Interviewer: What surface does this minibinder cover?

Designer: A patch of strands and loops on the 60S ribosomal protein L27 of a flowering plant, where hydrophobic side chains lie among polar groups. The structures and binding effects discussed here are all computed, not measured.

Interviewer: The target sequence is: MKFLKPNKAVIVLQGRHAGRKAVIVRSYDEGTRDRPYGHCLVAGISKYPKKVIRKDSEKKTAKKSRVKAFVKLVNYNHIMPTRYTLDVDFKDVVSGSSSSNAATELFQSRDNKVTASKQIKARFEERFKTGKNRWFFSKLRF

The 63-residue binder starts as: DRIERKFRFRLKIYKAMYPDEEPDLEEIFELFYPPMRELSNDKEELLKAFEKALKYVKKKFLQ

In silico complex, binder last:
């Protein structure tokens, strides 16, 4: 799908994370056996970081840079593509070489989902500290 | 009514993403329309719901 490729920033439109910014980690345009429709794995932010300034101490900067992340399989009909991209590498988060089975394995166990969320959180925090992709780390006001 | 509410939410998000842009209503409908086919196969019904949602959102956000 032209607008629904890995690294594309999207807005989740439905569910408990409705209105939250996320990035496509992997897309399944033809679907999978369990989900025979267009869907994708997204990594998103449930709690956004605070603004950091140069005068902040290293400890204060680290505290302000914390995020809460989520990982979710979402139907293409429940996301809105944006013009923004986020080139953060999440290959290790999916934890598999198999493209169709990796997302299924991730959600079969709470432990796998918790581990993936922690890794996603760490990568978002690293990216936020670089100062890049500021739009992504800001909550939409509507 | 459910279809209209889904268009309202999407319009609000679109405006929040691009607050300084004047929306091309035909382009926005074509962006939102394919996902709504799960709710209705009648494009005219969807267009009517979109127009109602747009009128509602314009009224709320002109202030």
């Amino acid at each position: 799908m032209k607008f629904l490729k890995p690294n594309k920033a999207v807005i989740v439109l439905q569910g408990r994370h409705a209105g939250r910014k996320a990035v496509i980690v992997r897309s399944y345009d033809e679907g999978t056996r369990d989900r025979p429709y267009g869907h994708c794995l997204v990594a998103g932010i449930s709690k956004y970081p605070k603004k950091v300034i140069r005068k902040d101490s290293e400890k204060k900067t680290a505290k302000k840079s914390r995020v809460k992340a989520f990982v979710k399989l979402v139907n293409y009909n429940h996301i809105m593509p944006t013009r923004y991209t986020l080139d953060v590498d999440f290959k290790d988060v999916v934890s598999g070489s198999s493209s169709s089975n990796a997302a299924t394995e991730l959600f079969q166990s709470r432990d796998n989902k918790v581990t993936a969320s922690k890794q996603i959180k760490a990568r978002f925090e690293e990216r936020f500290k670089t100062g890049k992709n500021r739009w992504f780390f800001s909550k939409l006001r509507f | 009514d459910r279809i209209e509410r889904k268009f309202r939410f999407r319009l609000k998000i679109y405006k929040a993403m691009y607050p300084d842009e004047e929306p091309d209503l035909e382009e926005i409908f074509e962006l939102f329309y394919p996902p709504m086919r799960e709710l209705s196969n009648d494009k005219e019904e969807l267009l009517k719901a979109f127009e109602k949602a747009l009128k509602y959102v314009k009224k709320k956000f002109l202030q």

Does R10K, in the binder's first helix, leave the target bound more firmly?

Designer: No, less firmly, by prediction. R10 rests against target L13 and M80 and hydrogen-bonds to the backbone of target N77, whereas lysine yields no reliable pose. Arginine's broad guanidinium group may be what combines both jobs. The starting design remains our reference, the best so far.

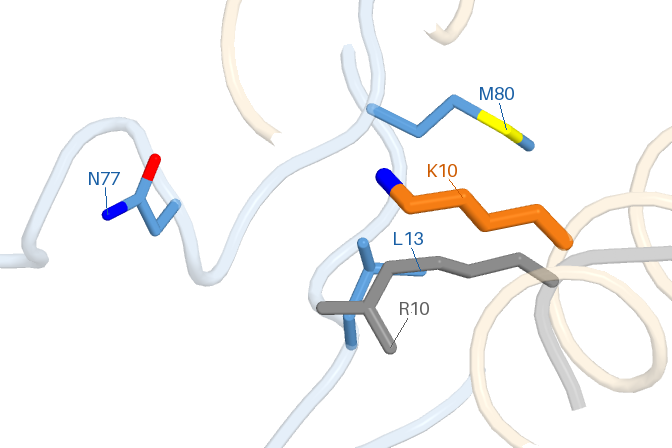
R10K beside target L13, N77 and M80, with the old side chain gray, the new one orange and target residues blue. Each close-up shows one of several predicted models, with close polar atoms joined by dashes; only those that persist from model to model count as bonds in the text.

Interviewer: Would F9L/M17I/E38Q likely compromise the binder's hold?

Designer: Unlikely; the predicted hold tightens greatly, and this variant becomes the reference. In the first helix, L9 keeps only target L13, while I17 trades target M80 and T82 for Y84 and W135. In the second, Q38 keeps its hydrogen bond to target N77 and adds others to target N75 and the G38 backbone, plausibly because an amide donates as well as accepts. No substitution can be credited alone.

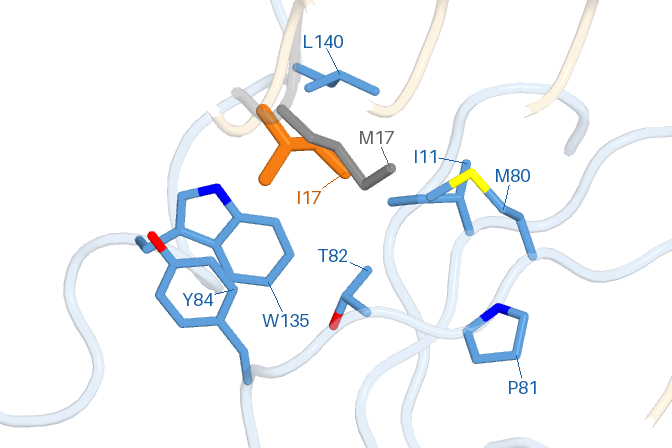
M17I among target I11, M80, Y84, W135 and L140.

Interviewer: True or false: Y18Q/Q38H/L39S binds less tightly than the reference.

Designer: True, far less tightly in the prediction, with no dependable pose. The variant removes Q38's amide and the loop residue Y18, which lies against target R83 and Y84 and bonds to the R83 backbone. L39 only grazes target N77, so I suspect the other two substitutions.

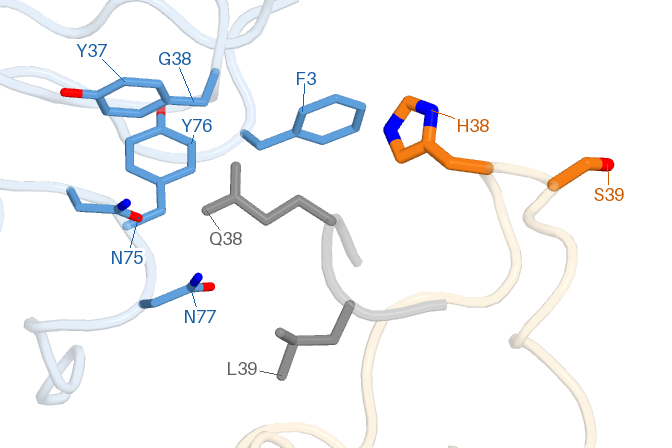
Q38H/L39S laid onto the earlier pose, near target G38, N75 and N77.

Interviewer: I'm curious whether P34L, in the second helix, gives a firmer grip.

Designer: No, the computed grip is much weaker. Proline touches target F3; leucine meets target M1 instead, and binder P35 loses target P81. Proline's compact ring may help seat this stretch.

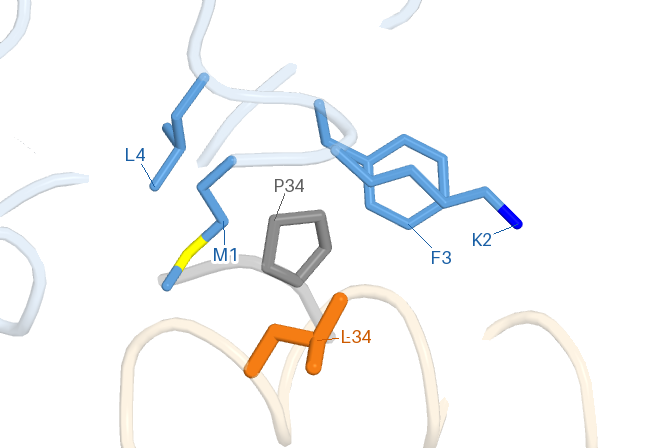
P34L near target M1, F3 and L4.

Interviewer: Would P35V, next door, loosen the hold?

Designer: Unlikely; it is predicted to tighten, so V35 joins the reference. Valine keeps proline's contacts with target L4, Y76 and P81 and adds I79, suggesting that its branches fill this hydrophobic pocket better. Binder Y33 and P34 also gain target F3 and L4, respectively.

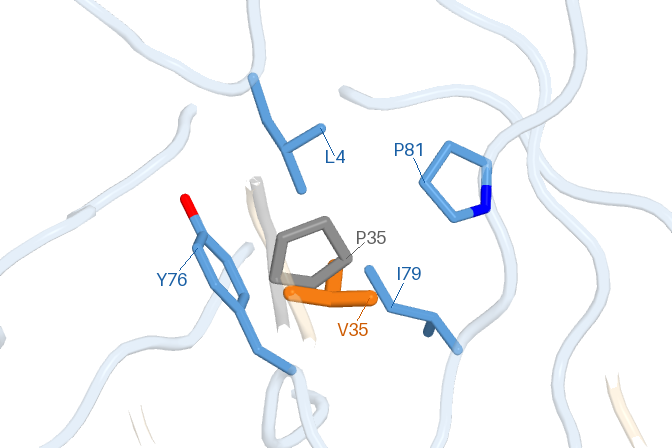
P35V among target L4, Y76, I79 and P81.

Interviewer: True or false: E27M weakens binding.

Designer: True, predicted binding falls sharply, and no convincing pose emerges. E27, in the second helix, forms a salt bridge with target R83. Neutral methionine cannot pair with that positive charge, which may explain the loss.

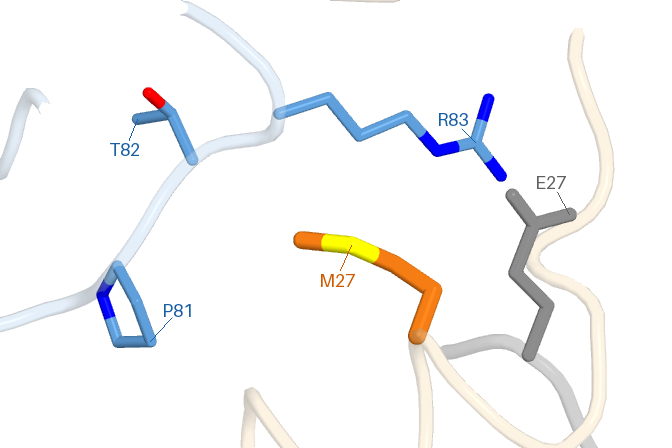
E27M near target P81, T82 and R83.

Interviewer: Does L31E/R37K/N41D hold the target more firmly than the reference?

Designer: No, far less firmly, as modelled. L31 covers target P81, T82 and R83. Glutamate gains target F3 and a salt bridge to R83 but gives up P81 and T82, and partly burying its charge may be costly. K37 shifts from target F3 to M1, and loop position 41 makes no lasting contact either way. Their effects can't be separated.

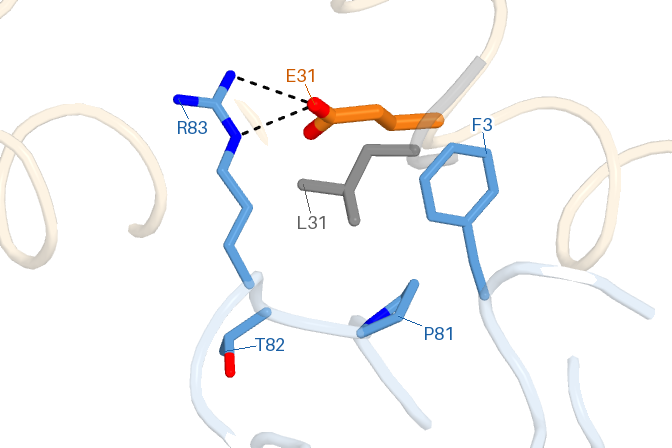
L31E beside target F3, P81, T82 and R83.

Interviewer: Is V35I/L47K/K59D likely to compromise the hold?

Designer: Yes, severely, the prediction says. I35 loses target L4, and binder Y14 and Q38 lose hydrogen bonds to target R83 and N75. Isoleucine may be too bulky for the pocket. Positions 47 and 59, in the third helix, have no stable target contact, but their new charges could disturb the binder's fold.

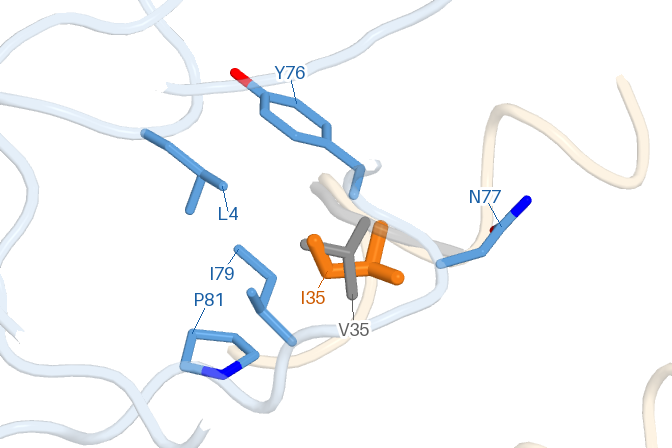
V35I among target L4, Y76, I79 and P81.

Interviewer: True or false: the Y33Q variant binds less tightly.

Designer: True, by a wide computed margin. Y33, in the second helix, leans on target F3, while glutamine finds no steady partner. Binder P34 loses F3 too, although L31 picks it up. The aromatic ring may help organize this edge of the interface.

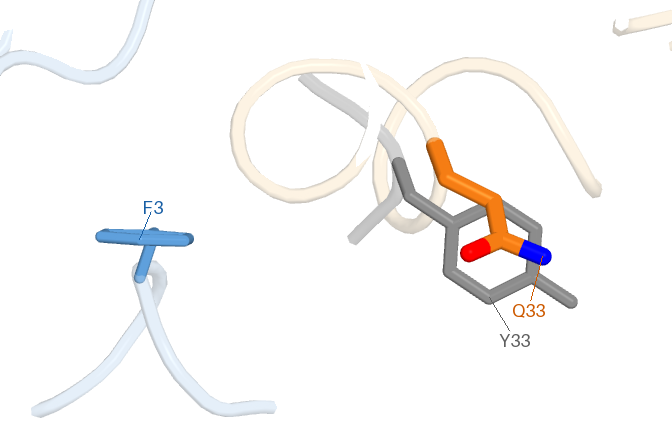
Y33Q beside target F3.

Interviewer: I wonder whether I13V/L31M/V35P binds more firmly.

Designer: No, it is expected to bind less firmly. V13 keeps target I11, M80 and F142, while M31 exchanges target T82 and R83 for F3. P35 gains target M1 but loses I79 and P81. That reverses an earlier favorable substitution, so it probably contributes.

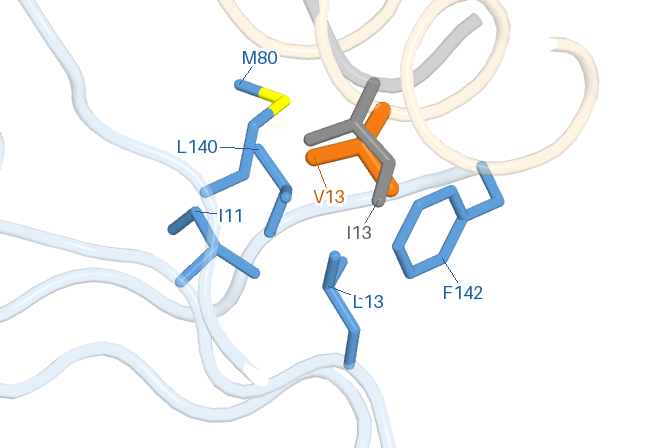
I13V among target I11, M80 and F142.

Interviewer: Would Y14I, in the first helix, weaken the grip?

Designer: Yes, the predicted loss is large, and the pose becomes uncertain. Tyrosine sits against target M80 and hydrogen-bonds to target R83. Isoleucine is hydrophobic too, but its shorter reach and missing hydroxyl probably matter here.

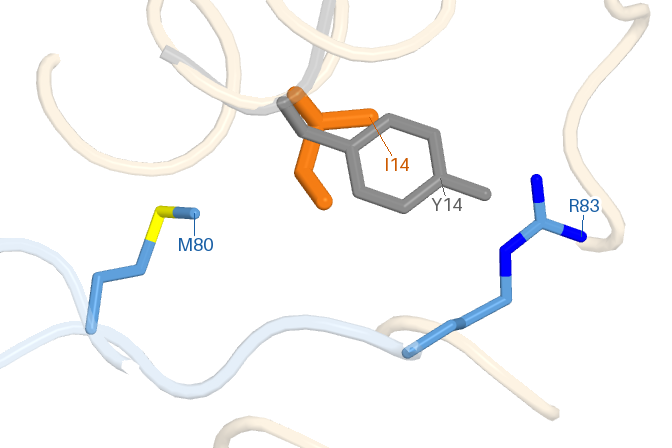
Y14I beside target M80 and R83.

Interviewer: True or false: F32L binds less tightly than the reference.

Designer: False; it is predicted to bind more tightly and becomes the reference. Both side chains reach target M80 from the second helix, so that contact doesn't explain the gain. The smaller leucine may let the first helix settle differently: binder I13, A16 and I17 gain target L13, L140 and M80, respectively, although some second-helix contacts with target F3 and R83 disappear.

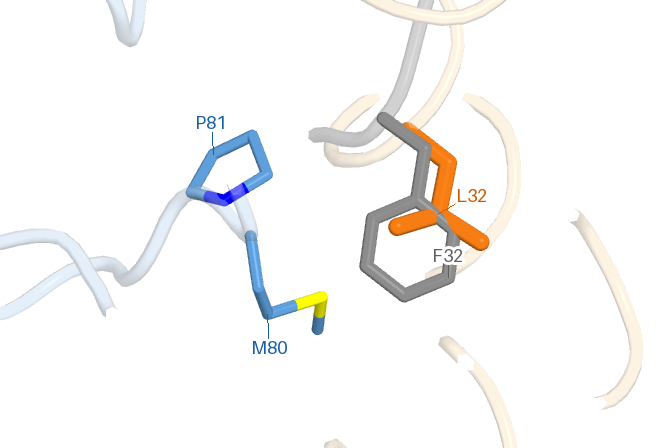
F32L beside target M80 and P81.

Interviewer: Does L62N leave the target more firmly bound?

Designer: No, about as firmly, by prediction. Neither residue engages the target steadily from the binder's tail. Binder I13 loses target L13 without evident cost, and the reference keeps L62.

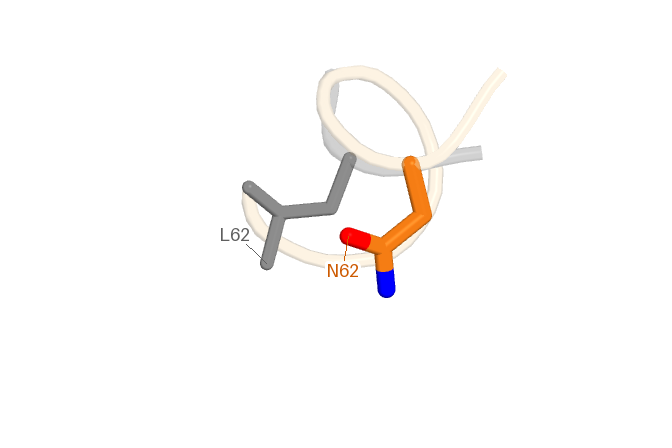
L62N, with no target residue close enough to be drawn.

Interviewer: Would Y14D/E30D/L39H compromise the hold?

Designer: Yes, the modelled hold is much weaker. D14 only brushes target M80 and loses the bond to R83, D30 loses a faint touch on target K2 and F3, and H39 gains a hydrogen bond to target N77. Binder A16 and I17 also leave target L140. Given Y14I, losing the tyrosine is a plausible cause, though not isolated here.

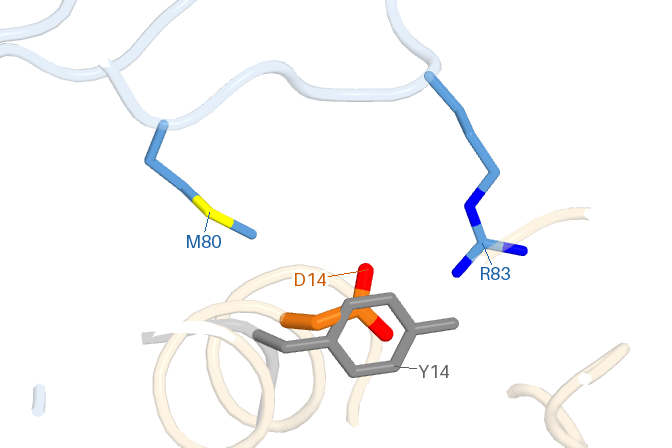
Y14D near target M80 and R83.

Interviewer: True or false: P34V loosens binding.

Designer: True, greatly, according to the prediction. In this reference P34 nestles against target M1 and L4, while valine keeps no steady contact. Since leucine also fared poorly, this position seems to depend on proline's shape or backbone constraint more than on hydrophobicity.

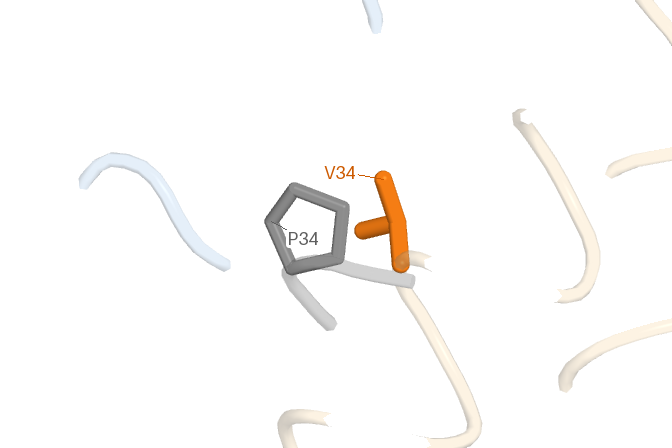
P34V with the old binder laid onto the new pose and no target residue close enough to be drawn.

Interviewer: I'm curious whether I13F/E21Q/Q38M grips more firmly.

Designer: No, far less firmly, as computed. F13 keeps target L13 and M80 and adds I11, G19, L140 and F142. However, loop residue Q21 reduces a salt bridge with target R83 to a hydrogen bond, and M38 loses the bonds to target G38, N75 and N77. The polar losses may outweigh the added packing, or the ring may crowd the site.

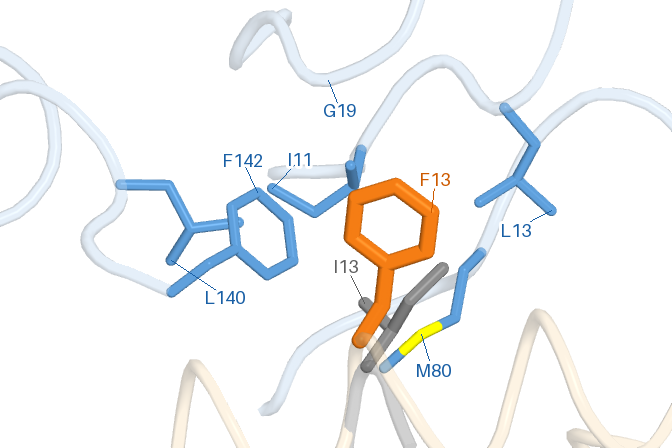
I13F among target I11, L13, G19, M80, L140 and F142.

Interviewer: Which design is best overall?

Designer: The one carrying F9L/M17I/F32L/P35V/E38Q, predicted to bind far better than the start, with a confidently modelled interface. Its sequence is: DRIERKFRLRLKIYKAIYPDEEPDLEEIFELLYPVMRQLSNDKEELLKAFEKALKYVKKKFLQ

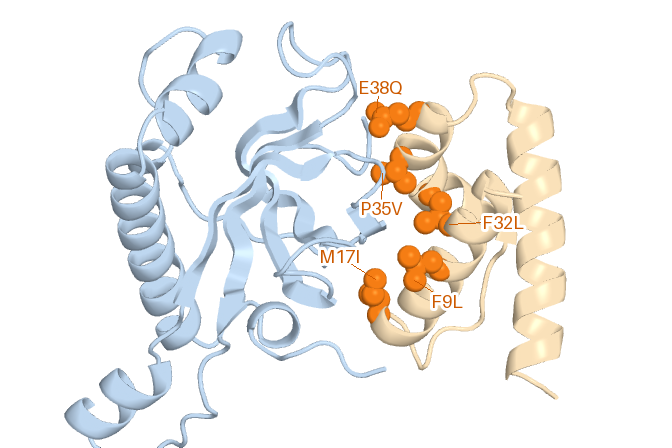
The final complex, with the target pale blue, the binder pale orange and side chains that differ from the start as orange spheres.

Interviewer: What does this target want from a binder?

Designer: The predictions favor a hydrophobic center of moderately sized side chains: binder I13, I17 and L32 around target M80, L31 against target P81, and V35 in the pocket of target L4, Y76, I79 and P81. Around that they favor specific polar partners: binder R10 for the backbone of target N77 and I79, Q38 for target G38, N75 and N77, and Y14, Y18 and E21 for target R83.

Single substitutions support R10, Y14, E27, L32, Y33, P34 and V35, although E27 and Y33 are not among the final design's main contacts. The other preferences rest on combined changes. The predictions argue against replacing P34, stripping tyrosines or acidic partners from around target R83, and giving up hydrogen bonds for extra bulk.